Engineer: The target is a Ner winged helix-turn-helix DNA-binding domain-containing protein from Pseudomonadota: MKNTREDWHPADIIAAIRKKGSTLTALSRDSGLGASTLSNTLSRRWPKGELIIATMIGVPAWEIWPSRYYNANGELVVPKLRPPKAEA

The starting design is an antibody Fv: VH: EVQLVESGGGLVQPGRSLRLSCTASGFTFSDHWMSWVRQAPGKGLEWVAEIENKKNGGHTEYAESVKGRFTISRDDSKSIVYLQMNSLRTEDTALYYCTRTNLFLSPDTFGFIETFDVWGKGTTVTVSS VL: DIQMTQSPSSVSASVGDRVTITCRASQSVFYLLNWYQQKPGKAPKLLIYAASSLQSGVPSRFSGSGSGTDFTLTISSLQPEDFASYFCQQTFDEPLTFGGGTKVEME

Predicted structure:
């Protein structure tokens, strides 16, 4: 079994938000987004959504989603600030 | 020392084109996003365009007011970022600044931080009949 | 687009005064708010990032505070070199919008 990804499971992320007294839907609305918009962060890379969730949980985004923030050499890199539009 | 120097500004008639250049020195240009920000006389700052470093995909974005008319590009071998401005309008009259984007991760902020940490002196574009 | 509203648009002050400038976002930008100083005839210079973090080389008389929609830049004791215009910028979402500026001028 290869395990090159240490990302939190989506259920653990949702639970951590609830332990802070909120929900993903409530956090999305409180951040000025549509009620379901923030949930996209669970399935795809979105640095701004990752920042919102990380701030609520109190854990850096690169600890929640290592696969999105570390390169193949294991180096922490600055992510794209905007959603990808196409492969370069 | 880190430096950005803009050039190519001037007086042009509406509907014409102008190409701005920004020459960078003192840092690894190919690692940085670059942007153009303009300031109309007596007005505030308006972000115009950005271009990612090629390692991040080289994607470009534009303010709605210039989309379809302006094109940002970069030549990493010369450390130059360009702004091609077509179909110029009088409302494009401004001092155009080249900026370097500093992107970094900070444990104190739980995520990434974006700043425009280096600015050139600007080059003036005047669009007038 | 996220609109950034600064107030006041100008303030007359004397050396030694405490000056407070506010910036309000049309929606939450969390702490993703920068402050820039622009002296006449010069390019903007970064002062504060992430609402309250001081850029290297910026004097400690400058401080920033706030989160969400309401932000404040404070100059605790105005110096002659601080007469300038000040701009906030949000970096939460594209386009990366600036406030309209606040001019701090000599009384």
């Amino acid at each position: 079994m290869k395990n090159t990804r240490e990302d939190w499971h989506p259920a653990d992320i949702i639970a951590a938000i609830r332990k802070k007294g909120s929900t993903l839907t409530a956090l999305s609305r409180d951040s000025g987004l549509g009620a379901s918009t923030l949930s996209n962060t669970l399935s795809r890379r979105w640095p701004k959504g990752e920042l919102i969730i990380a701030t609520m949980i109190g854990v850096p985004a690169w600890e929640i989603w290592p696969s999105r923030y570390y390169n193949a050499n294991g180096e922490l890199v600055v992510p794209k600030l905007r959603p990808p539009k196409a492969e370069a | 020392e880190v430096q950005l120097v803009e050039s190519g500004g001037g007086l042009v008639q509406p509907g014409r084109s102008l190409r701005l250049s920004c020459t960078a020195s003192g840092f690894t240009f190919s690692d940085h996003w670059m942007s153009w920000v303009r300031q109309a006389p007596g007005k505030g700052l308006e972000w115009v365009a950005e271009i990612e470093n090629k390692k991040n995909g080289g994607h470009t974005e534009y303010a709605e007011s210039v989309k379809g008319r302006f094109t940002i590009s970069r030549d990493d071998s010369k450390s130059i970022v360009y702004l091609q401005m077509n179909s110029l309008r009088t409302e494009d009259t401004a001092l155009y600044y080249c900026t370097r984007t500093n992107l970094f991760l900070s444990p104190d902020t739980f995520g990434f931080i974006e700043t425009f940490d280096v600015w050139g002196k600007g080059t003036t574009v005047t669009v007038s009949s | 687009d996220i609109q950034m509203t600064q107030s006041p648009s100008s303030v007359s002050a004397s050396v030694g005064d405490r000056v407070t400038i506010t910036c309000r976002a049309s929606q939450s930008v969390f702490y993703l708010l920068n402050w820039y100083q622009q002296k006449p005839g010069k390019a903007p210079k970064l002062l504060i990032y992430a609402a309250s973090s001081l850029q290297s080389g910026v004097p400690s008389r400058f401080s920033g505070s706030g989160s969400g929609t309401d932000f404040t830049l404070t100059i605790s004791s105005l110096q002659p070199e601080d007469f300038a215009s000040y701009f906030c910028q949000q970096t939460f979402d594209e386009p990366l919008t600036f406030g309209g500026g606040t001019k701090v001028e000599m009384e």

How does it sit?

Analyst: All structures and outcomes here are computed, and none is measured. Binder residues carry HC or LC for heavy or light chain, numbered sequentially along each; unprefixed residues are the target's.

CDR-H3 supplies a hydrophobic surface: HC L103 against V78 and L81, HC L105 and HC P107 against W62, and HC F112 against P47, K48 and L81. HC F110 covers A54, T55 and G58 through P60, and forms a backbone hydrogen bond with A61. The light chain meets K48, L51 and I52, while HC E50, HC E114 and LC E94 form salt bridges with R82.

Engineer: HC L105 rests on W62, Y69 and L76. What does HC L105→F do?

Analyst: Predicted affinity is about unchanged, so leucine stays. Phenylalanine keeps those partners and adds V77 and P79, but the extra contact apparently buys nothing.

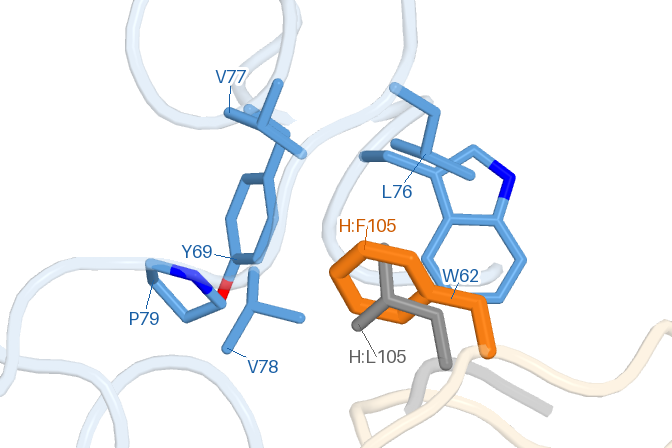
HC L105→F, with the old side chain gray, the new one orange, and target residues including W62, Y69 and L76 blue. In every panel, a dashed line is a polar contact in that particular model; the text goes by what most predictions agree on, which may be fewer bonds.

Engineer: And HC G57→N, where the CDR-H2 glycine grazes K80?

Analyst: The calculation is indifferent, and glycine stays. Asparagine finds no lasting partner, suggesting a peripheral position.

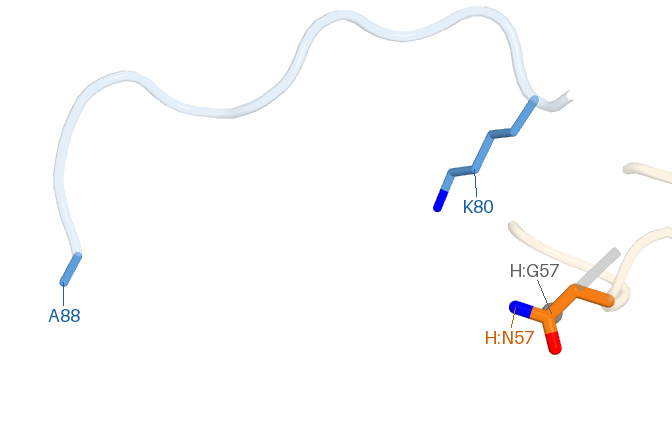
HC G57→N, with target K80 and A88.

Engineer: What about HC L105→G, removing the side chain against W62, Y69 and L76?

Analyst: The modelled interaction gets weaker. The mutant has no reliable placement, plausibly because glycine gives up hydrophobic contact and loosens the loop.

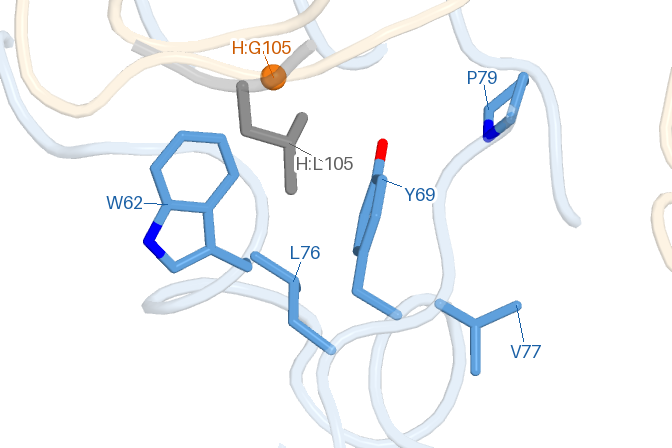
HC L105→G, with target W62, Y69 and L76.

Engineer: Next door, HC S106 brushes W62. How does HC S106→R fare?

Analyst: It is expected to hurt. The binding geometry becomes uncertain; a long, charged side chain may fit poorly beside this hydrophobic patch.

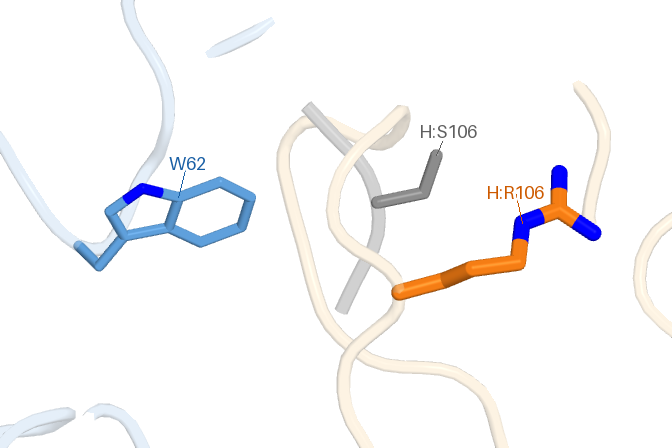
HC S106→R, with target W62.

Engineer: In CDR-L1, LC F30 lies against I52. What about LC F30→W?

Analyst: Predicted affinity falls. No dependable arrangement emerges, so crowding by the larger ring is only a possible explanation.

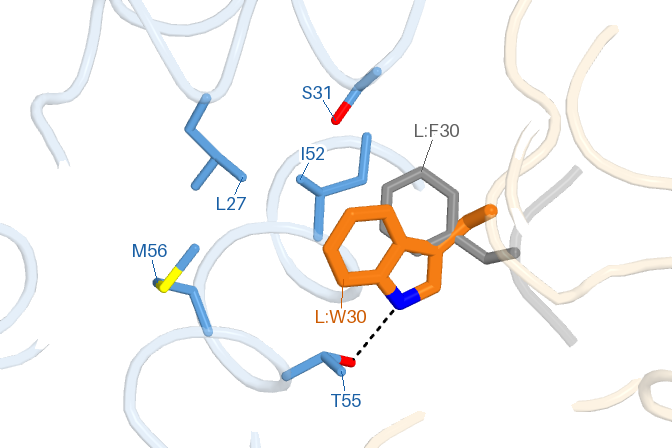
LC F30→W, with target S31, I52 and T55.

Engineer: LC S28 just reaches D30 and S31. What happens with LC S28→I?

Analyst: The modelled interface improves, and this mutant becomes the running best. Isoleucine settles against S31, and LC F92 gains packing with K48. A larger aliphatic group probably closes a gap to the target helix.

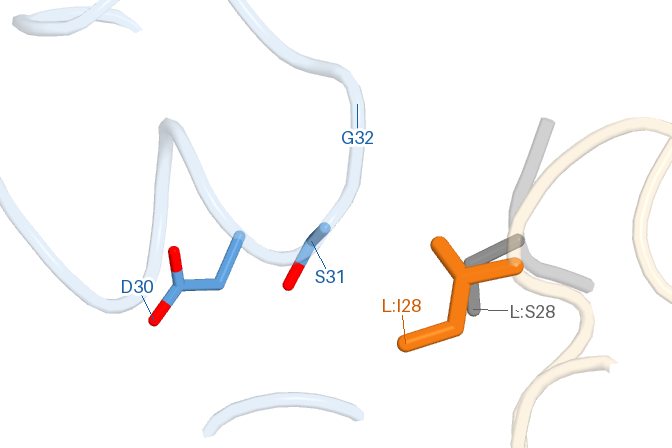
LC S28→I, with target D30, S31 and G32.

Engineer: In that design, HC L105 touches W62, Y69, L76 and V78. How about HC L105→Y?

Analyst: The calculation disfavors it. Tyrosine retains only W62 and L76, and HC F112 shifts from P47 toward Y69, V78 and P79. Since phenylalanine is tolerated in the starting design, the polar hydroxyl may be the difficulty.

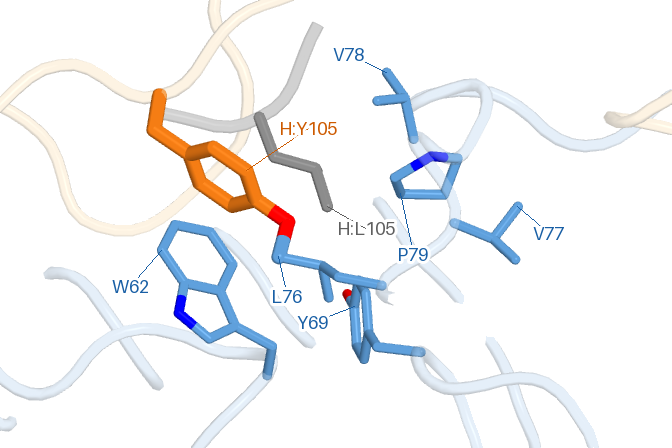
HC L105→Y, with target W62, Y69, L76 and V78.

Engineer: In CDR-L3, LC F92 contacts K48 and I52, with a backbone hydrogen bond to K48. And LC F92→I?

Analyst: The modelled interface deteriorates, and the binder cannot be placed with confidence. Branched isoleucine may be a poor substitute for a flat ring against this helix.

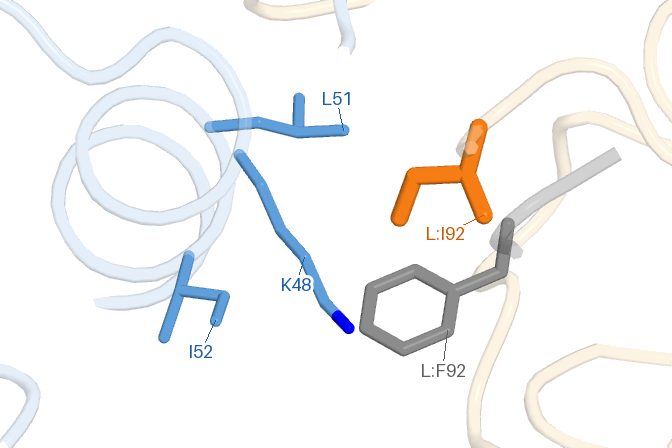
LC F92→I, with target K48, L51 and I52.

Engineer: What of HC S106→T, at the serine skimming W62?

Analyst: Predicted affinity holds about level, so serine stays. Threonine skims W62 too, suggesting that a small polar residue suffices. A new salt bridge from HC E61 to R82 brings no evident benefit.

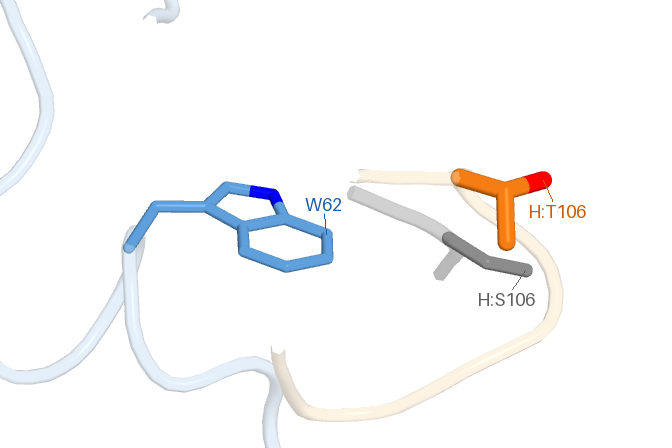
HC S106→T, with target W62.

Engineer: LC I28 sits against S31. What does LC I28→L give?

Analyst: Predicted affinity rises sharply, making this the running best. Leucine lies against D30 instead. The two side chains are the same size, so shape probably matters: branching farther from the backbone may suit this helix end.

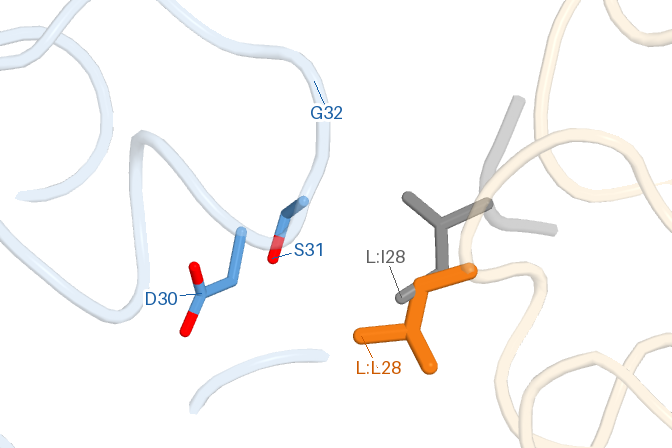
LC I28→L, with target D30, S31 and G32.

Engineer: HC E50, in CDR-H2, forms a salt bridge with R82. What about HC E50→T?

Analyst: The modelled interaction gets much weaker. Threonine makes no persistent contact, and LC F92 loses its hydrogen bond to K48. Threonine presumably lacks both the reach and the charge to hold R82.

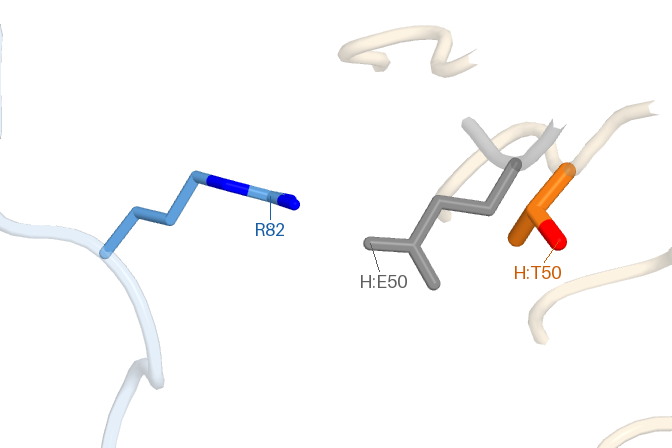
HC E50→T, with target R82.

Engineer: And HC L105→V, at the leucine touching W62, Y69, L76 and V78?

Analyst: That replacement is expected to hurt. Valine loses V78 while keeping the others, and the salt bridge from LC E94 to R82 disappears. It seems too short to span the patch.

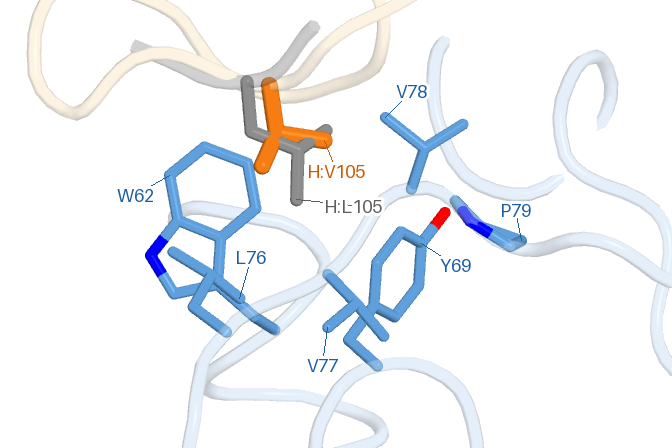
HC L105→V, with target W62, Y69, L76 and V78.

Engineer: LC F30 now contacts S31, L51, I52 and T55. How does LC F30→R do?

Analyst: It is strongly disfavored by the calculation. No trustworthy binding mode remains, probably because a charge replaces a ring on a largely nonpolar surface.

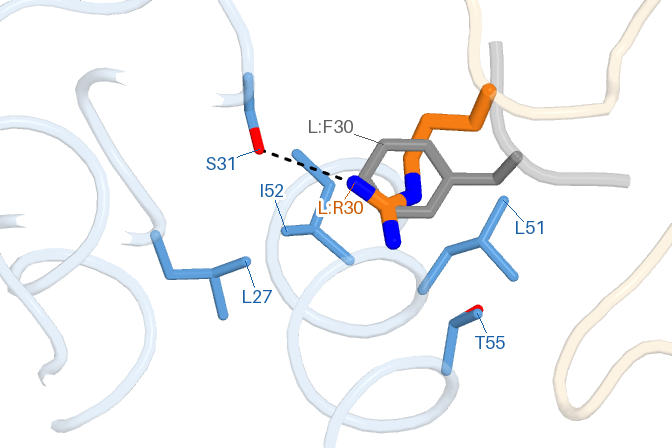
LC F30→R, with target S31, L51, I52 and T55.

Engineer: LC E94, in CDR-L3, pairs its charge with R82. What about LC E94→N?

Analyst: Predicted affinity falls steeply. Asparagine still touches R82 and hydrogen-bonds to it, but heavy-chain contacts rearrange, with HC L105 losing Y69 and V78. A neutral hydrogen bond apparently cannot replace the salt bridge.

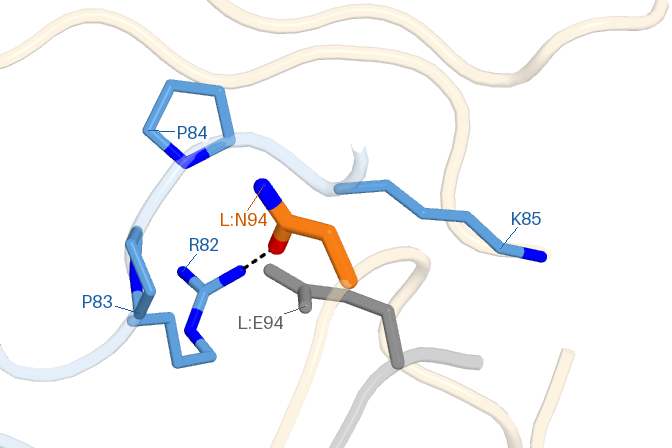
LC E94→N, with target R82, P83, P84 and K85.

Engineer: LC Y31 leans on L51. What happens with LC Y31→K?

Analyst: The modelled interaction gets stronger, and this becomes the running best. Lysine has no stable target contact, but HC P107 regains W62 and HC F112 regains K48. Removing the ring may let CDR-H3 seat more closely.

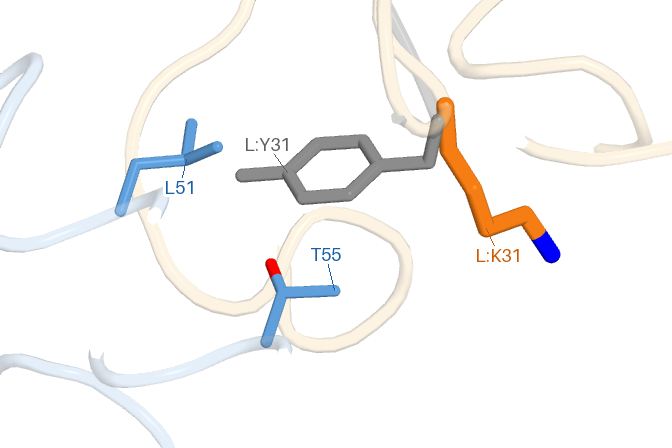
LC Y31→K, with target L51 and T55.

Engineer: With that lysine lacking a steady partner, what does LC K31→L do?

Analyst: The calculation disfavors it, so lysine stays. Leucine has no steady partner either, so contacts do not explain the difference. An exposed position may simply suit a charged residue.

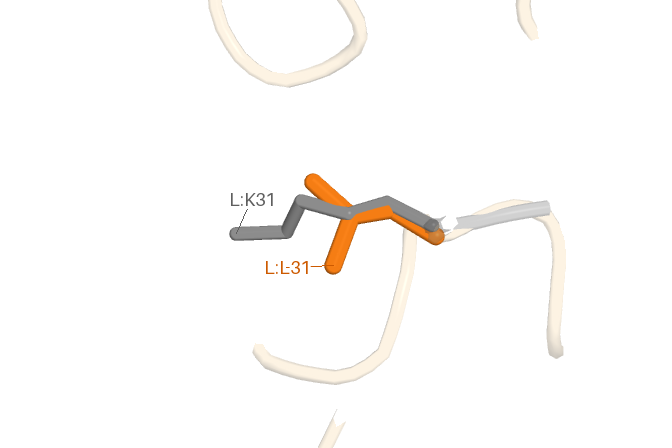
LC K31→L, with no target residue near enough to draw.

Engineer: LC L32 rests against L51. And LC L32→Y?

Analyst: The modelled interface deteriorates markedly. Tyrosine still meets L51, but LC F30 loses S31 and L51, and HC F112 loses K48. The bulkier ring probably displaces its neighbors.

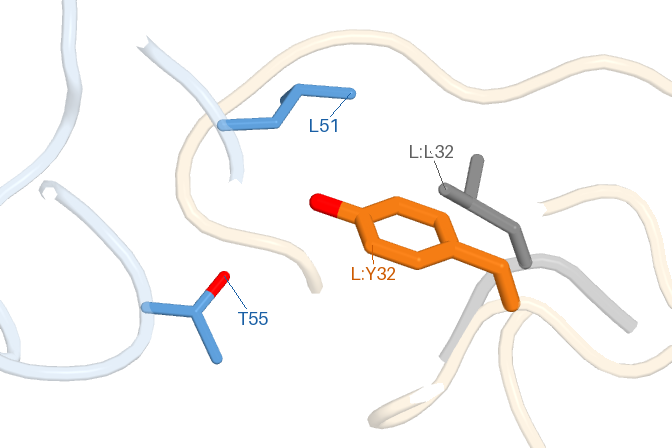
LC L32→Y, with target L51 and T55.

Engineer: In CDR-H3, HC T109 lightly touches L51 and T55. What about HC T109→V?

Analyst: It is expected to hurt badly. Valine makes the same glancing contacts, and LC D93 gains K48, but HC F112 loses K48 and L51, and LC L28 loses D30. Given the similar shapes, threonine's hydroxyl may help organize the loop.

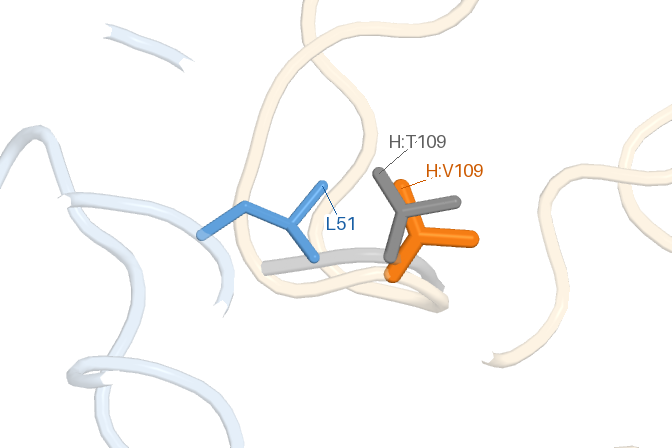
HC T109→V, with target L51.

Engineer: Which design is best overall?

Analyst: The one carrying LC S28→L + LC Y31→K, with a confidently modelled interface and predicted affinity far above the start: VH: EVQLVESGGGLVQPGRSLRLSCTASGFTFSDHWMSWVRQAPGKGLEWVAEIENKKNGGHTEYAESVKGRFTISRDDSKSIVYLQMNSLRTEDTALYYCTRTNLFLSPDTFGFIETFDVWGKGTTVTVSS VL: DIQMTQSPSSVSASVGDRVTITCRASQLVFKLLNWYQQKPGKAPKLLIYAASSLQSGVPSRFSGSGSGTDFTLTISSLQPEDFASYFCQQTFDEPLTFGGGTKVEME

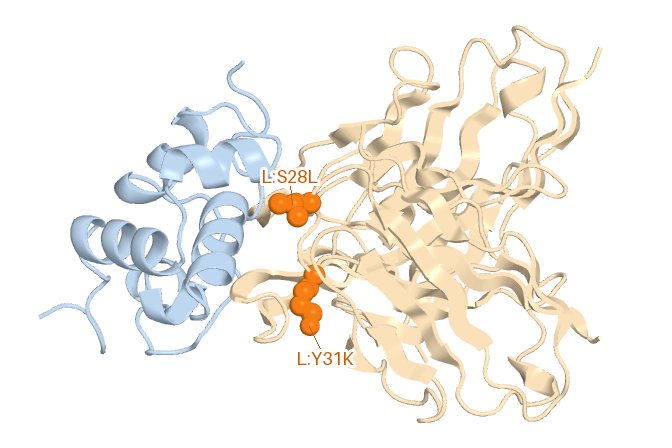
The final complex, with the target pale blue, the binder pale orange, and LC L28 and LC K31 as orange spheres.

Engineer: What does this target want from a binder?

Analyst: The predictions favor broad hydrophobic contact alongside acidic partners for R82. HC E50 and LC E94 are best kept as glutamates, since the neutral replacement at each is heavily disfavored.

On the patch formed by W62, Y69, L76 and V78, they favor leucine at HC 105 and tolerate phenylalanine, while disfavoring glycine, valine and tyrosine. HC L103, HC F110 and HC F112 also carry the modelled interface, though no mutant tests them.

Along the helix bearing K48, L51 and I52, the preference is for phenylalanine at LC 30 and LC 92 and leucine at LC 32. The predicted gains come at the rim, from leucine at LC 28 reaching D30 and lysine at LC 31 standing clear of the target.

The calculations argue against extra bulk at LC 30 or LC 32, and against arginine at LC 30 or HC 106, where the latter position suits serine or threonine. They also favor keeping HC T109, despite how little of the target it touches.